Interviewer: The target is the SMC hinge domain of mouse structural maintenance of chromosomes protein 4.

Target sequence: PGIYGRLGDLGAIDEKYDIAISSCCHALDYIVVDSIDTAQECVNFLKKHNIGIATFIGLDKMTVWAKKMSKIQTPENTPRLFDLVKVKNEEIRQAFYFALRDTLVANNLDQATRV

Starting minibinder: MPFNFDFNKDNLRKFLQEYRDKPSDEPYEKGLMALLVLALAAGMTEEFEEVYDILKKSKNPEIRAEAERFRKQL

The two are predicted to dock like this:
């Protein structure tokens, strides 16, 4: 109830980008939950029982990104990683924007240097 | 893509044994669900099954349904 899963498991991206997105976005390992209250409960539980360490994302805090998620102009046909991720649910898409922001995909080294 | 979560196995097993001995507390179910998801993400199948065995017996049908949903992702 209120725990959706690992962020990286809640979206899909073309296989050729898997290594790039994993290498630059550690937030893909975060656990997505319905609210910051749920996140705090989970953190407190793990801490109380000394079980382990994990980071949780509350979807209720992600609505602030809705405007910034809008399509942006990108130089030299360098799409945002965020725009390449496919999700079923807009709330989950907001969590991906939190994780990826406006990170761009370059087609070659020279292009990456200029962007 | 490796998920990096570091369980303290001794403490996890101690908690699960204690819960098995006294399996009535609702506040633990959200925490147990978090453990299920973390074990799934980390590929820790043995620990996943131990937590799943607890959650599949929950009196809350929503908890049972969610646990089953995650098990299908194995």
């Amino acid at each position: 109830p209120g725990i959706y899963g690992r962020l990286g498991d809640l979206g899909a991206i073309d296989e050729k980008y898997d290594i790039a997105i994993s290498s630059c976005c550690h937030a893909l390992d975060y656990i997505v939950v319905d609210s910051i209250d749920t996140a705090q409960e989970c953190v407190n539980f793990l801490k109380k029982h000394n079980i382990g360490i994990a980071t949780f994302i509350g979807l209720d805090k992600m609505t602030v990104w809705a405007k910034k998620m809008s399509k942006i102009q990108t130089p030299e046909n360098t799409p945002r990683l965020f725009d390449l991720v496919k999700v079923k649910n807009e709330e989950i898409r907001q969590a991906f924007y939190f994780a990826l922001r406006d990170t761009l995909v370059a087609n070659n080294l020279d292009q990456a240097t200029r962007v | 893509m490796p998920f990096n979560f570091d369980f303290n196995k001794d403490n996890l097993r101690k908690f699960l044994q204690e819960y098995r001995d006294k399996p009535s507390d609702e506040p633990y179910e959200k925490g147990l669900m978090a453990l299920l998801v973390l074990a799934l993400a980390a590929g820790m199948t043995e620990e996943f099954e131990e937590v799943y065995d607890i959650l599949k017996k929950s009196k809350n049908p929503e908890i049972r349904a969610e646990a089953e949903r995650f098990r299908k992702q194995l």

Designer: All structures and binding effects described here are computed predictions, not laboratory measurements.

Interviewer: Round one makes Y28→A + A34→F in the binder. Its loop residue Y28 rests against target F45 and H49, while A34, in helix 2, meets target C42 and F56. What happens?

Designer: Binding is predicted to stay about the same, so the starting sequence remains the working design. A28 loses steady contact, while F34 reaches target I3, E41, C42 and F45. Adding one ring may offset removing the other.

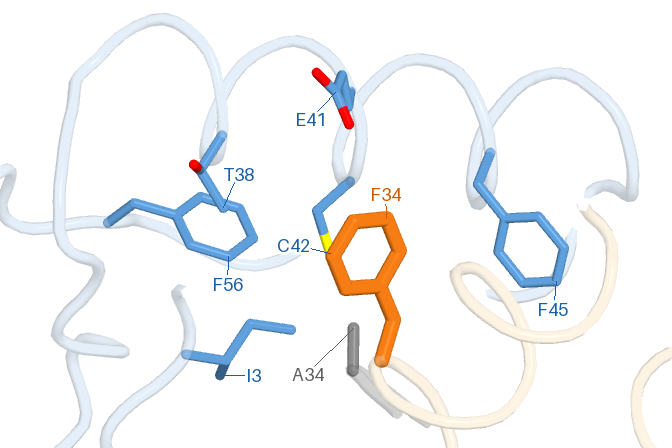
A34→F beside target C42, F45 and F56, with the old side chain gray, the new one orange and target residues blue. Here and below, any dashes link polar atoms that lie close in one sampled model; the text follows the consensus of the predictions, so the two can differ.

Interviewer: Round two is K30→I + L35→M, both in helix 2. K30 touches target T38 and forms a salt bridge with target E41; L35 lies against target F45 and I51.

Designer: Predicted binding hardly moves, and neither is kept. I30 contacts target I3 and T38, perhaps compensating for the lost salt bridge, while M35 keeps leucine's partners.

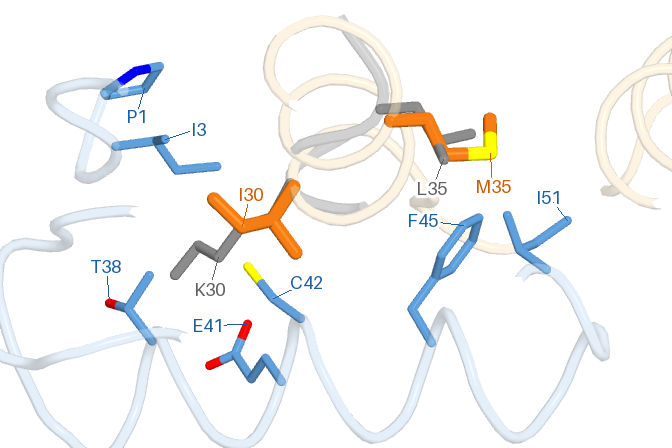
K30→I + L35→M near target I3, T38, E41, F45 and I51.

Interviewer: What about round three, D6→K + Y28→D + I63→V? D6, in helix 1, grazes target I51 through I53, Y28 meets target F45 and H49, and I63, in helix 4, touches target P1.

Designer: They are predicted to leave binding much as it is, so the working design stands. K6 has no steady partner, D28 retains target F45, and V63 still reaches target P1. The tyrosine ring seems dispensable.

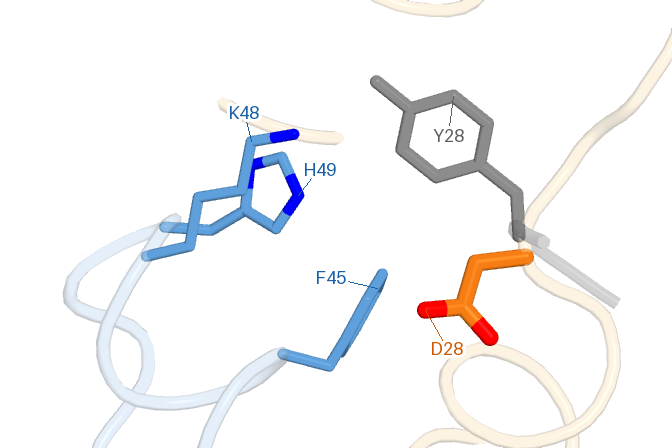
Y28→D with target F45, K48 and H49.

Interviewer: Round four tries Y28→F + G31→L + L35→P. Y28 and L35 both lean on target F45, which G31, in helix 2, only brushes.

Designer: No real change in binding is predicted, and none carries forward. All three new residues touch target F45, and L31 adds target E41, but P35 lacks the contact with target I51. Proline usually strains a helix, a cost the added leucine might balance.

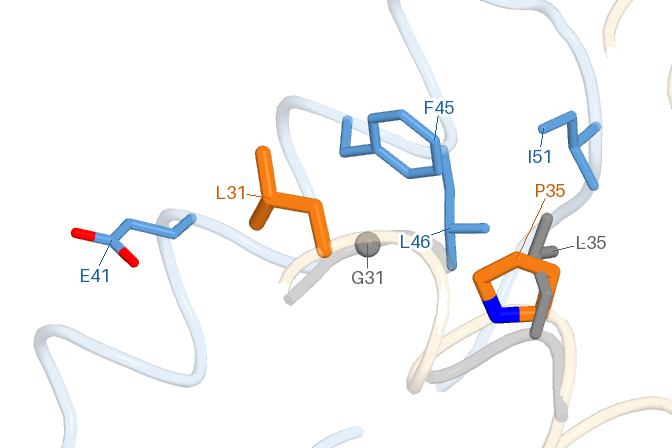
L35→P + G31→L near target E41, F45, L46 and I51.

Interviewer: Round five brings M1→K + N8→I + E62→F. Terminal M1 skims target R6, D18 and S22, and E62, in helix 4, skims target P1. N8, in helix 1, shares a backbone hydrogen bond with target I51.

Designer: This set is predicted to impair binding severely and is dropped. The binder can no longer be placed reliably, so the contacts cannot tell us which substitution is responsible.

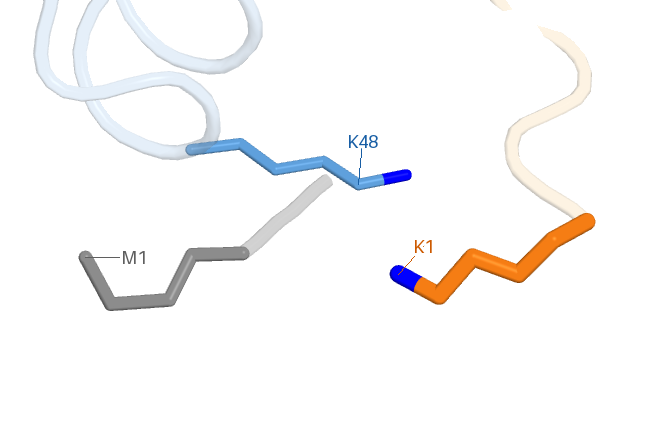
M1→K with target K48, the old binder overlaid on the new pose.

Interviewer: In round six we have F7→I + F70→W. F7, in helix 1, contacts target I51, and F70, in helix 4, contacts target Y4.

Designer: Modelled binding is essentially level, and the working design stays. I7 only brushes target I51 and G52, whereas W70 covers target Y4 and G5. A small loss and a small gain may cancel.

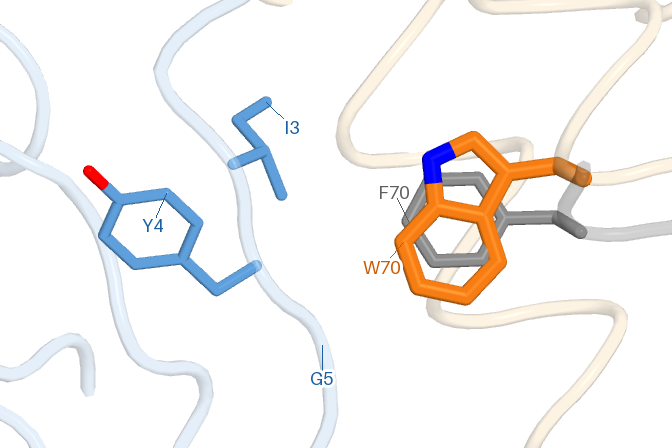
F70→W beside target I3, Y4 and G5.

Interviewer: Round seven combines Y28→D + A39→V + A41→H. Y28 meets target F45 and H49. In helix 2, A39 has no steady partner and A41 touches target R6.

Designer: Together they are predicted to improve binding slightly, making this the working design. H41 stays against target R6 and hydrogen bonds to target D9, D28 keeps target F45, and V39 remains off the interface. Histidine plausibly suits this charged patch, though its contribution is not isolated.

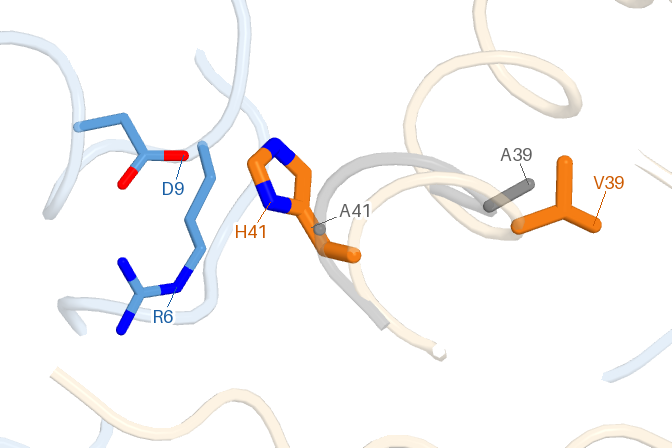
A41→H + A39→V with target R6 and D9.

Interviewer: From there, round eight tries F5→Y + H41→R. F5, in helix 1, lies along target G52 through A54, and H41 engages target R6 and D9.

Designer: Binding is predicted to be about equal, so both are left behind. Y5 adds hydrogen bonds to the target backbone at G52 and I53. R41 forms a salt bridge with target D9 but sits near the positive target R6, and repulsion may cancel the gains.

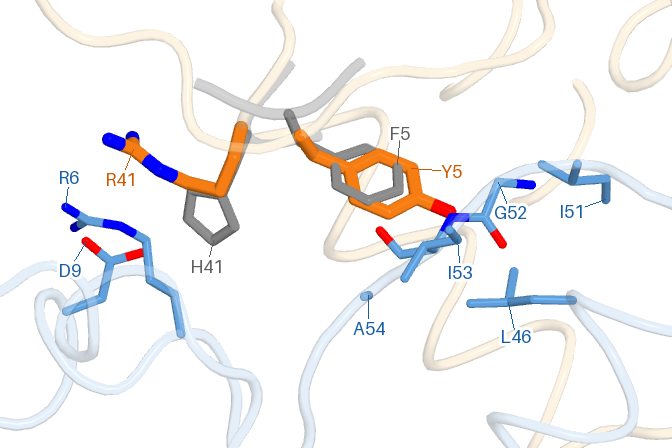
F5→Y + H41→R near target R6, D9, G52, I53 and A54.

Interviewer: Round nine is M33→L + E66→Q. M33, in helix 2, currently touches target I3, and E66, in helix 4, touches target P1.

Designer: The pair is predicted to improve binding and joins the working design. L33 keeps target I3, Q66 only grazes target P1 and I3, and binder D6 gains a backbone hydrogen bond with target I53. The binder may settle more favorably, but the local contacts do not explain the gain.

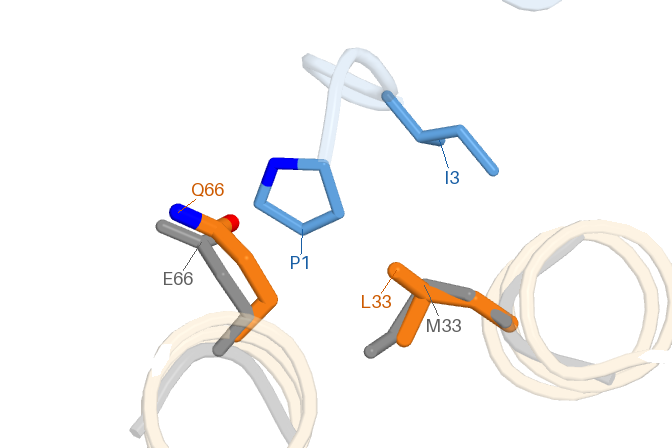
M33→L + E66→Q beside target P1 and I3.

Interviewer: How does round ten fare, with L33→W + L38→F + R69→I? L33 meets target I3, and L38, in the same helix, meets target I31, L46 and A54. R69, in helix 4, hydrogen bonds to the target backbone at I3 and Y4.

Designer: It is predicted to impair binding greatly, and nothing is kept. The pose shifts, with W33 against target P1 and I3, and F38 against target F45, L46 and F56. I69 loses the hydrogen bonds and merely skims target K88. Crowding by the rings, loss of the arginine, or both could be responsible.

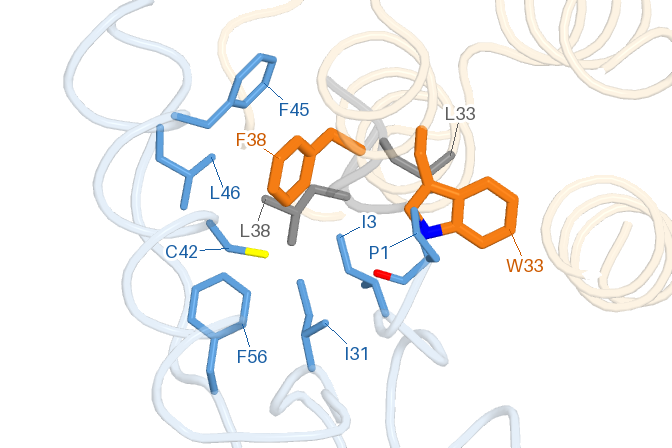
L38→F + L33→W among target P1, I3, F45, L46 and F56.

Interviewer: Round eleven makes H41→E + Q66→L + F70→S. H41 now touches target R6 and hydrogen bonds to target D29. Q66 grazes target P1 and I3, and F70 covers target Y4 and G5.

Designer: These substitutions are predicted to impair binding and are set aside. E41 forms a salt bridge with target R6 but approaches the negative target D9. L66 touches target P1, and S70 loses steady contact. Repulsion and the missing ring are both plausible costs.

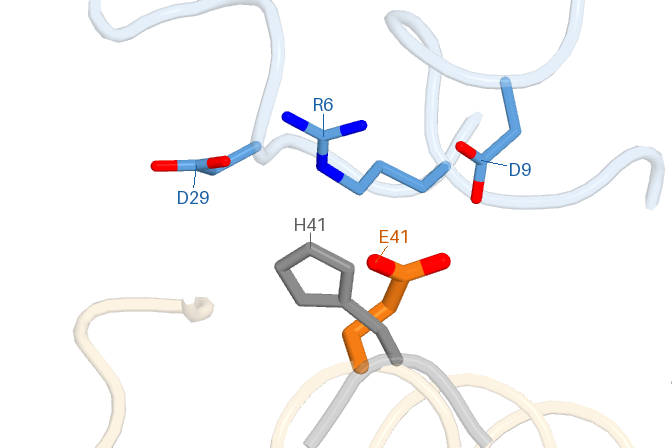
H41→E with target R6, D9 and D29.

Interviewer: Round twelve tries N8→F + L38→M + A42→Q. N8 has its backbone bond to target I51, L38 meets target I31, L46 and A54, and A42, in helix 2, has no steady partner.

Designer: This combination is predicted to improve binding and becomes the working design. F8 rests against target I51, M38 keeps target L46 and A54, and Q42 stays off the interface. The ring may offer useful nonpolar contact, and flexible methionine may fit where phenylalanine does not, but neither can be credited alone.

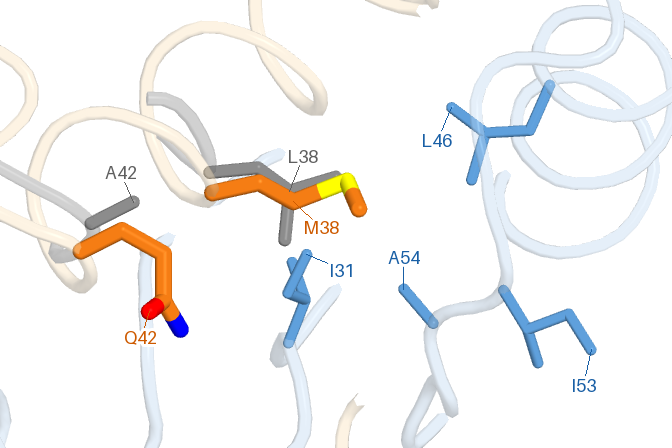
L38→M + A42→Q with target I31, L46, I53 and A54.

Interviewer: Round thirteen is F48→V + I63→V + Q73→M. Neither F48, in helix 3, nor I63 now touches the target steadily, and Q73, in helix 4, brushes target D9.

Designer: The prediction shows little difference in binding, so none is adopted. V48 makes no steady contact, V63 reaches target P1, and M73 meets target D9. Methionine probably gains little against a carboxylate.

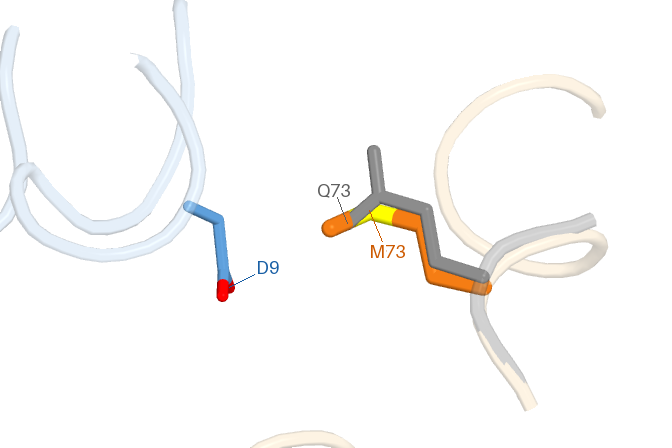
Q73→M beside target D9.

Interviewer: What of round fourteen, N11→T + L35→F + F70→W? N11, in helix 1, touches target I51, L35 meets target F45 and I51, and F70 covers target Y4 and G5.

Designer: They are predicted to impair binding sharply and are discarded. No dependable arrangement of the complex emerges. Since W70 is tolerated in round six, suspicion falls on T11 or the bulky F35, although the surrounding sequence differs.

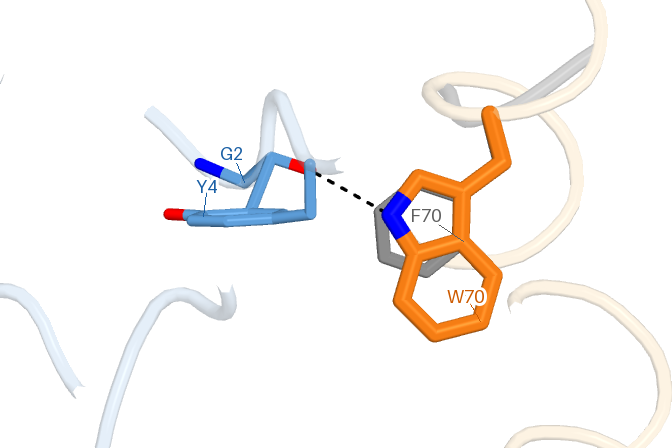
F70→W with target G2 and Y4, the old binder overlaid on the new pose.

Interviewer: Round fifteen brings F15→Y + D28→N + V37→W. F15, in helix 1, contacts target F45, H49 and I51, and D28 touches target F45. V37, in helix 2, sits against target G5, R6 and I31.

Designer: The working design stays, as this set is predicted to impair binding heavily. Y15 and N28 keep the same partners, and W37 adds target I3. However, binder L33, M38 and H41 lose their packing against target I3, A54 and R6, respectively. Tryptophan may be wedging its helix away from the surface.

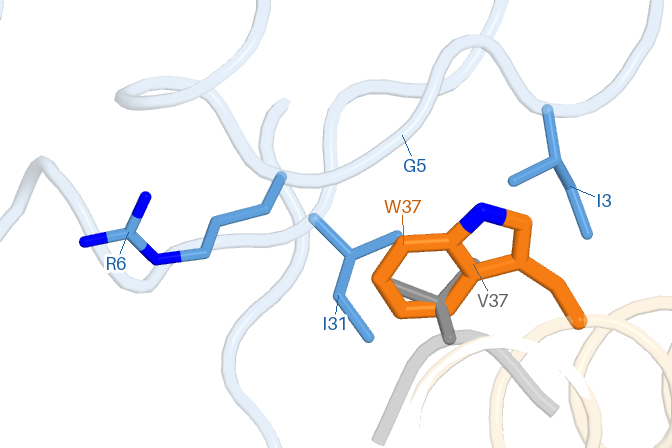
V37→W among target I3, G5, R6 and I31.

Interviewer: Round sixteen pairs P27→G + I63→V. Neither P27, in a loop, nor I63 has a steady target partner.

Designer: Predicted binding is practically unchanged, and neither is retained. G27 stays off the interface and V63 touches target P1, a contact that seems to add little, as in round thirteen.

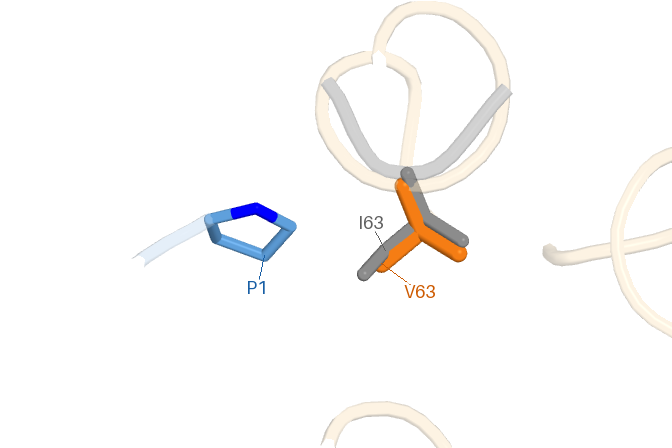
I63→V beside target P1.

Interviewer: Which design comes out best overall?

Designer: The one from round twelve, carrying N8→F + Y28→D + M33→L + L38→M + A39→V + A41→H + A42→Q + E66→Q. Together these are predicted to improve binding greatly over the start, with moderate confidence in the modelled interface.

Its sequence: MPFNFDFFKDNLRKFLQEYRDKPSDEPDEKGLLALLVMVLHQGMTEEFEEVYDILKKSKNPEIRAQAERFRKQL

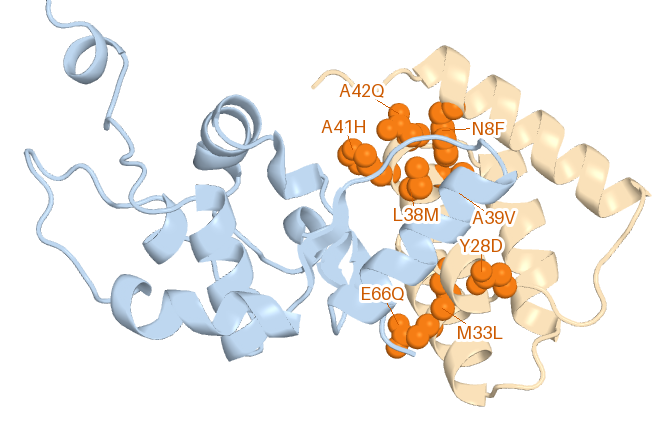
The final complex, with the target pale blue, the binder pale orange and side chains that differ from the start as orange spheres.

Interviewer: So what does this target want from a binder?

Designer: The predictions favor nonpolar cover for target F45 and I51, supplied by binder F8, F15, L32 and L35. Along helix 2 they favor small or aliphatic side chains: L33 against target I3, A34 against target C42 and F56, V37 against target G5, R6 and I31, and M38 against target L46 and A54. A ring is tolerated at binder position 34, but every set placing one at 33, 35, 37 or 38 is predicted to impair binding greatly.

Binder position 41 faces the mixed charges of target R6, D9 and D29. Histidine's hydrogen bonding appears to suit it, whereas either full charge meets a repelling neighbor. In helix 4, the predictions favor keeping R69 for its bonds to the target backbone and an aromatic residue at 70 over target Y4 and G5. Because the substitutions come in groups, each of these preferences remains an inference.